Interviewer: The target is Replication protein A 14 kDa subunit B, from Mesangiospermae, with this sequence: MDTSNPAVFVNMELLRMYVGRKVRAVIQVIRSEGGVIIGKSTDEQQLVIKGTPPSFPLTTFVEVIGIADSNQSIRAEIWTNFGDTFDTYAYNQLCQLANGEYKHLFL

The starting antibody Fv is: VH: QVQLVQSGAEVKKPGASVKVSCKAFGYTFTKDSIHWVRQAPGQGLEWVGWIKPKNGRTNYAQKFQGRVTMTRDTSISTAYMELSRLRSDDTAVYYCAREGNTGFELDIWGQGTMVTVSS VL: DIQMTQSPSSVSASVGDRVTIACRASESITDGVNWYQQRPGKAPQLLIYAADKLQSGVPSRFSGSGSGTDFTLTINSLQPEDFATYYCQQAMPFPYTFGGGTKLEIK

The predicted pose of the binder on its target:
């Protein structure tokens, strides 16, 4: 894993601040539409995931790492299955920590 | 049959508060989020906010932040919206609506609650 | 906040006509548009979700299309019960926002 340019932990609220940057987010997979995955962010908003999905079946919750190409979409490079349950509240707390006073620990 | 049933019409003076209830029938109340949308007489629809009944998390439109509180009682499958410091331009029909199973559409709406704010 | 601009504000048409209502988002929202019908004195009812998907129980004369910023609702073979106001709504980021409405009057 390239640690020289770490992906920023984001939810939908934070994504707009990192357009053009490498980000990581967890989504609940809702549907596949027109070559993209429509997901629900951990803060319960629609998030569009672009890029070629992996060959393996996706679980309900998936982490994506990629480039934030708009304030509502990520072009994913890496997909990781997180199973069918996920603590979205804890993840949102992680996002706040990673982007707040402890940001230097995540860079 | 899936439905949302709201409390009756309210007449309030400026500066008062109102609390509207929204009782869910025919589905698992904690499964789907509840949105609140209002409509002033002769006007369009305006989103007020959202609550997740399972854990009580909320998000409010900025214009209502500090004046609106959304709560729920899962034991009676009921969501509530309370709007404080009422003013005449809060006069509207207030709807609750269920977020559908694809996660974003408002597929079931309550009948609406008219709130009239007048001196 | 994403502005939804709906046109026309009103339209008068005859039974059997084809009517098209337009909705434009101030930013790209992919397919995150829903359409609602509101009859006088009634709550809105969902017609179309995710831009082009017909809600269960809605007559097939209703259809939706579009992506990105430009969306349409089409009513083929207009019926007397279609007298109503129609709203588009974006469901991407909070706050959800609605178009100004289109009042459909039957001649």

Designer: Every structure and outcome here is computed rather than measured, so each verdict on binding is a prediction from a modeled interface.

Interviewer: Numbering sequentially along each chain, the first candidate is light T30I. Light Thr30 rests against target Val48. What does isoleucine do?

Designer: Computed binding is essentially unchanged, so the starting design stays. Isoleucine meets the same Val48, which suggests that extra hydrophobicity in a small branched side chain adds little.

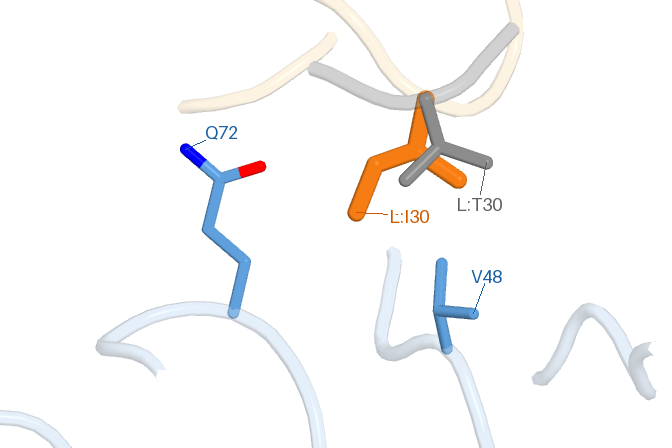
Light T30I is shown near target Val48 and Gln72, with the old side chain gray, the new one orange and target residues blue. Each close-up shows one of several predicted models, with close polar atoms joined by dashes; a bond that most other predictions lack is treated as absent in the text.

Interviewer: Heavy Asn55 has no lasting contact with the target. What about N55D?

Designer: It is predicted to stabilize the complex greatly and becomes the best design so far. The aspartate only grazes target Tyr89, but heavy Arg57 gains a salt bridge with target Glu44 and hydrogen bonds to target Thr88 and the Thr42 backbone. The new negative charge may help position that arginine.

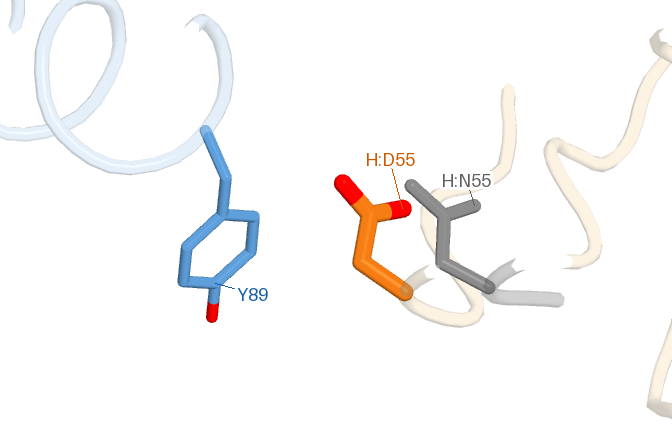
Heavy N55D is shown with target Tyr89.

Interviewer: Heavy Glu99 forms a salt bridge with target Lys40. How does E99I fare?

Designer: Computed binding goes down sharply, and the candidate is dropped. The antibody can no longer be placed reliably on the target. Removing the charge pair with nothing to compensate probably leaves Lys40 without an anchor.

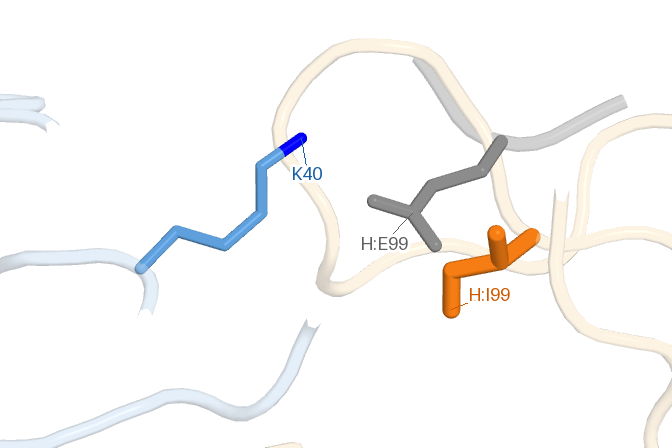
Heavy E99I is shown with target Lys40.

Interviewer: Heavy Phe104 lies against target Ile30, Lys40 and Gln46. What happens with F104Q?

Designer: That candidate is far inferior by the score, so phenylalanine stays. There is no trustworthy arrangement to read contacts from, but a flexible, polar glutamine is probably a poor substitute for a broad ring covering those residues.

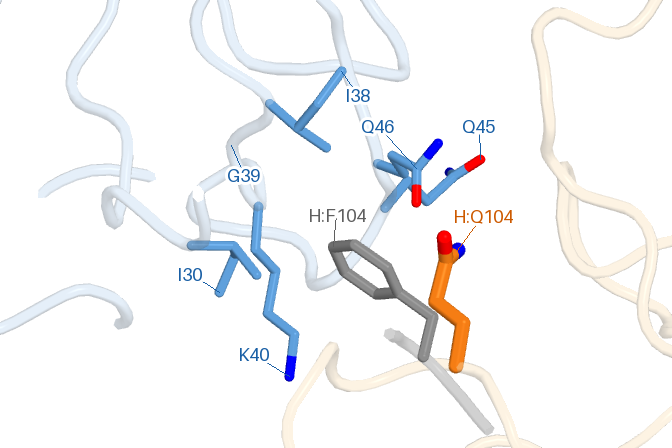
Heavy F104Q is shown with target residues including Ile30, Lys40 and Gln46.

Interviewer: Back at light Thr30, beside target Val48, what does T30F give?

Designer: Computed binding goes up, and the mutation joins heavy N55D in the best design so far. Phenylalanine keeps the Val48 contact and also reaches target Val36 and Ile38. A large aromatic ring seems to suit this hydrophobic strand surface better than threonine or isoleucine does.

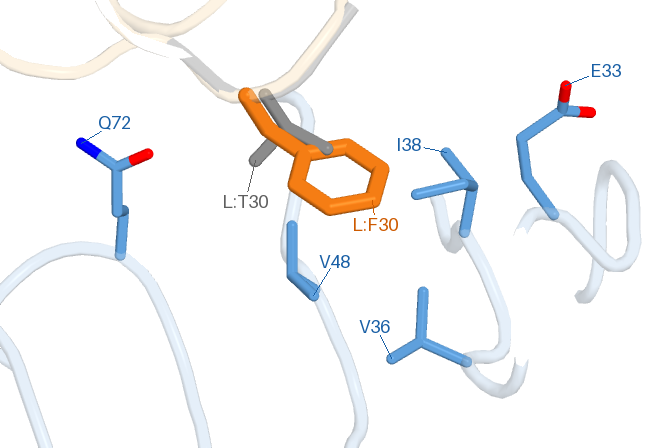
Light T30F is shown with target residues including Val36, Ile38 and Val48.

Interviewer: Light Gly32 just brushes target Gln46. What comes of G32S?

Designer: The score is about level, and glycine is retained. Serine does form a hydrogen bond to Gln46, but that may merely replace bonds both groups would otherwise make with water.

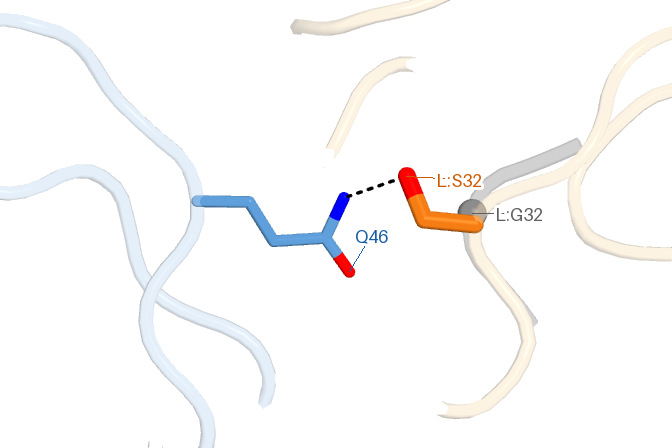
Light G32S is shown with target Gln46.

Interviewer: Light Phe94 leans on target Gln45 and hydrogen-bonds to it through the backbone. What about F94I?

Designer: It is predicted to destabilize the complex and is set aside. Isoleucine keeps both kinds of contact, while a backbone hydrogen bond between heavy Thr102 and target Arg31 disappears. A branched side chain may fit against Gln45 less well than a flat ring.

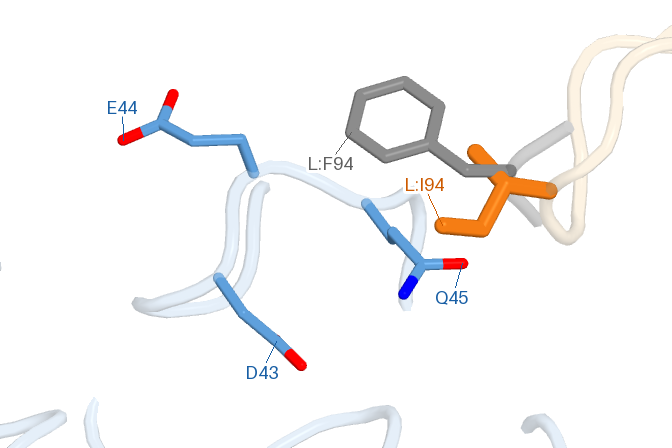
Light F94I is shown with target Asp43, Glu44 and Gln45.

Interviewer: The next candidate pairs light I29V with light D31P. Ile29 grazes target Gln72, while Asp31 forms a salt bridge with target Arg31 and sits near the like-charged target Glu33. What is the result?

Designer: Computed binding goes down a long way, and neither mutation is kept. Valine has no persistent contact, and proline rests on Glu33 without the salt bridge. Light Phe30 gains a backbone hydrogen bond to target Gln46, while light Ser28 loses its own to Gln72. The missing charge pair and a reshaped loop are plausible causes, though the two mutations cannot be judged separately.

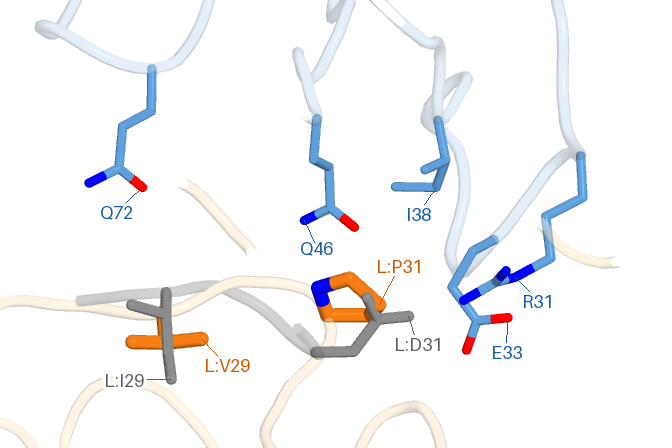
Light I29V and D31P are shown with target residues including Arg31, Glu33, Gln46 and Gln72.

Interviewer: Light Ala91 makes only glancing contact with target Gln46. How does A91D compare?

Designer: It roughly ties with the best design so far, so alanine stays. Aspartate hydrogen-bonds to Gln46 through both backbone and side chain, and heavy Gly100, Asn101 and Gly103 gain backbone hydrogen bonds to target Lys40. However, the backbone bonds from heavy Thr102 to target Arg31 and from light Ser28 to target Gln72 are lost. The gains and losses may cancel.

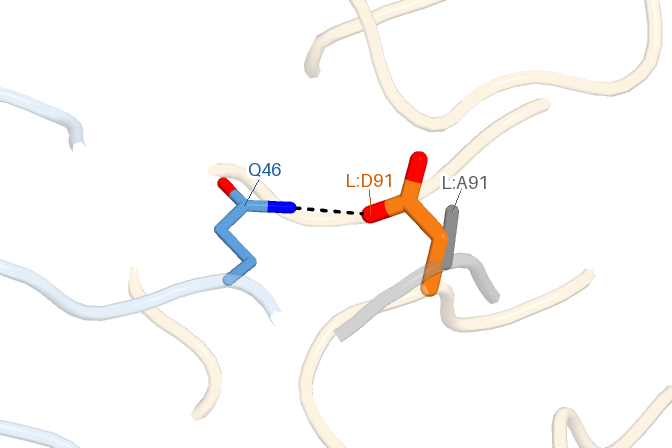
Light A91D is shown with target Gln46.

Interviewer: What if light Phe94, lying against target Gln45, takes the mutation F94K?

Designer: The candidate is inferior by the score and is discarded. Lysine preserves the backbone bond to Gln45 and adds a hydrogen bond to the backbone of target Glu44, but it no longer packs against Gln45. The polar contact apparently does not make up for the ring.

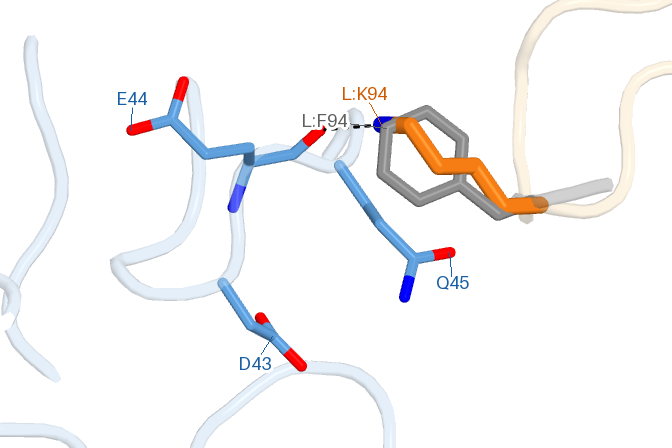
Light F94K is shown with target Asp43, Glu44 and Gln45.

Interviewer: And light F94L, at that same contact with target Gln45?

Designer: Computed binding goes down, so phenylalanine remains. Leucine retains both the packing and the backbone bond, so the contacts alone do not explain the drop. Taken with isoleucine and lysine, it suggests a preference for an aromatic face here.

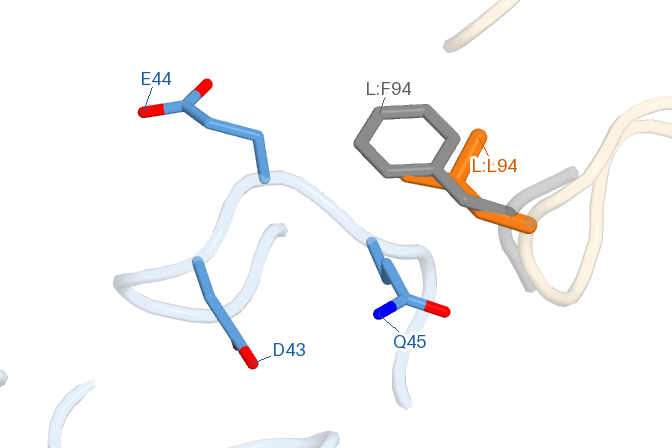
Light F94L is shown with target Asp43, Glu44 and Gln45.

Interviewer: Light Gly32 and Ala91 each skim target Gln46. What do G32D and A91R do together?

Designer: The pair is predicted to destabilize the complex severely and is not carried forward. Both new residues still only skim Gln46, which reveals no clear cause. Larger, charged side chains may be hard to accommodate together here, but either mutation could be responsible.

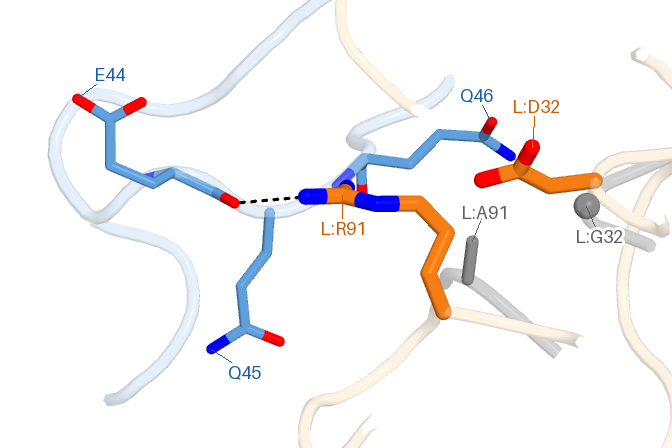
Light G32D and A91R are shown with target Glu44, Gln45 and Gln46.

Interviewer: Heavy Asn101 lightly touches target Ile30, and heavy Thr102 has a backbone hydrogen bond to target Arg31. What about N101F with T102Y?

Designer: Computed binding holds about steady, and neither is adopted. Phenylalanine finds no consistent partner, and tyrosine only brushes Ile30 and Arg31. Aromatic rings seem to offer little unless they settle onto the target.

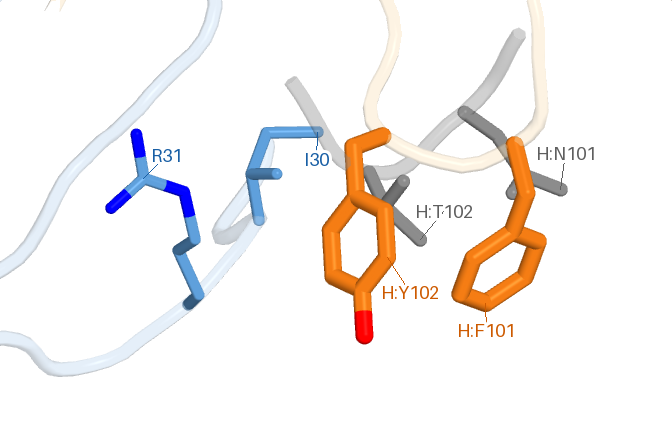
Heavy N101F and T102Y are shown with target Ile30 and Arg31.

Interviewer: Another candidate combines heavy E99I and G100R. Glu99 has its salt bridge with target Lys40, and Gly100 has no regular contact. How does it come out?

Designer: It is superior by the score, and both mutations enter the best design so far. Ile99 hardly reaches Lys40, but the backbones of heavy Arg100, Asn101 and Gly103 now hydrogen-bond to that lysine. Heavy Asn101 also gains a backbone bond to target Gln28, while heavy Thr102 loses its bond to target Arg31.

The loop appears to rearrange so that its backbone takes over from the salt bridge. That could explain the contrast with E99I alone, although light Phe30 is now present too. No candidate isolates G100R, so the credit belongs to the pair.

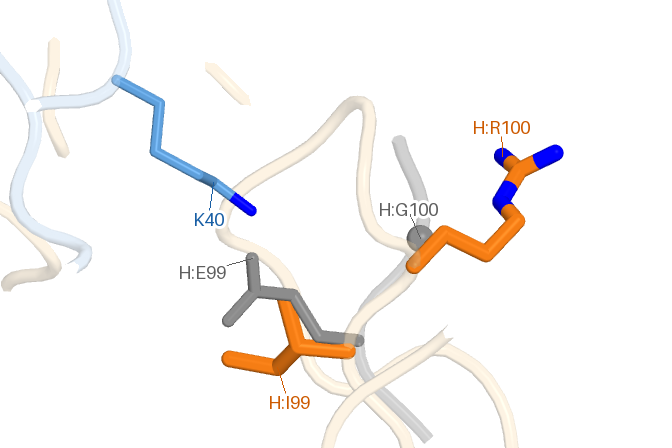
Heavy E99I and G100R are shown with target Lys40.

Interviewer: Heavy Trp50 sits against target Glu44. What follows from W50S?

Designer: There is no appreciable change in the score, and tryptophan is kept. Serine loses the contact, so that packing seems dispensable, perhaps because heavy Lys52 and Arg57 already hold Glu44 through salt bridges.

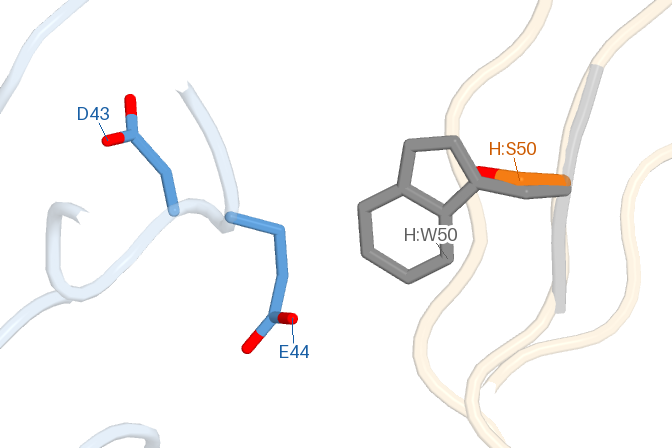
Heavy W50S is shown with target Asp43 and Glu44.

Interviewer: Light Glu27 grazes target Asn71, and light Phe30 covers target Val36, Ile38 and Val48. What do E27N and F30Y give?

Designer: Computed binding is about the same, leaving the best design so far in place. Asparagine makes no lasting contact, and tyrosine packs only against Val48. An aromatic ring at light position 30 may matter more than its exact contacts, though the accompanying mutation clouds the comparison.

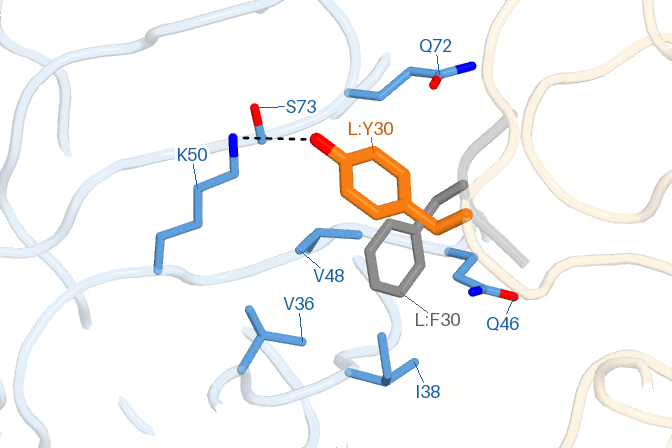
Light F30Y is shown with target residues including Val36, Ile38 and Val48.

Interviewer: Heavy Phe104 still spans target Ile30, Lys40 and Gln46. What does F104I do?

Designer: It is predicted to destabilize the complex and is not kept. Isoleucine packs against Gln46 alone. Since glutamine also falls short here, the position probably needs the ring's reach as well as its hydrophobicity.

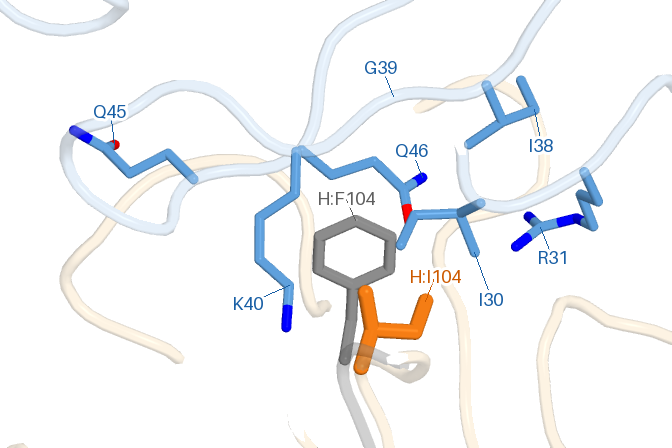
Heavy F104I is shown with target residues including Ile30, Lys40 and Gln46.

Interviewer: Which design is best overall?

Designer: The one carrying heavy N55D, E99I and G100R with light T30F. It is far superior to the start by the score, and its interface is predicted with confidence. Its sequence is: VH: QVQLVQSGAEVKKPGASVKVSCKAFGYTFTKDSIHWVRQAPGQGLEWVGWIKPKDGRTNYAQKFQGRVTMTRDTSISTAYMELSRLRSDDTAVYYCARIRNTGFELDIWGQGTMVTVSS VL: DIQMTQSPSSVSASVGDRVTIACRASESIFDGVNWYQQRPGKAPQLLIYAADKLQSGVPSRFSGSGSGTDFTLTINSLQPEDFATYYCQQAMPFPYTFGGGTKLEIK

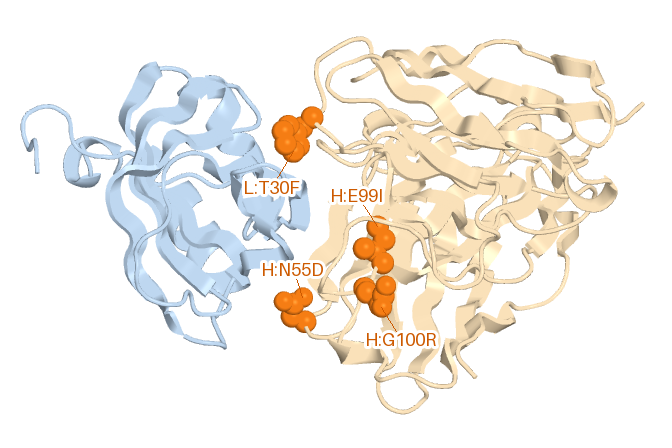
The whole final complex is shown with the target pale blue, the binder pale orange and the side chains that differ from the start as orange spheres.

Interviewer: What does this target want from a binder?

Designer: The predictions favor well-placed aromatic rings: heavy Phe104 over target Ile30, Lys40 and Gln46, light Phe94 against target Glu44 and Gln45, and light Phe30 on target Val36, Ile38 and Val48.

They also favor partners for the target's charges. Target Glu44 pairs with heavy Lys52 and Arg57, the latter apparently supported by an aspartate at heavy position 55. Target Lys40 takes either heavy Glu99 or, better by the score, the backbone of the loop carrying heavy Ile99 and Arg100. Light Asp31 and Lys53 pair with target Arg31 and Glu33 respectively, though neither is mutated alone.

The predictions argue against non-aromatic replacements at heavy 104 or light 94, and against removing heavy Glu99 without another way to hold Lys40. They also disfavor the light-chain pairs I29V with D31P and G32D with A91R. An extra hydrogen bond to target Gln46, or a ring that scarcely reaches the target, brings no clear predicted gain.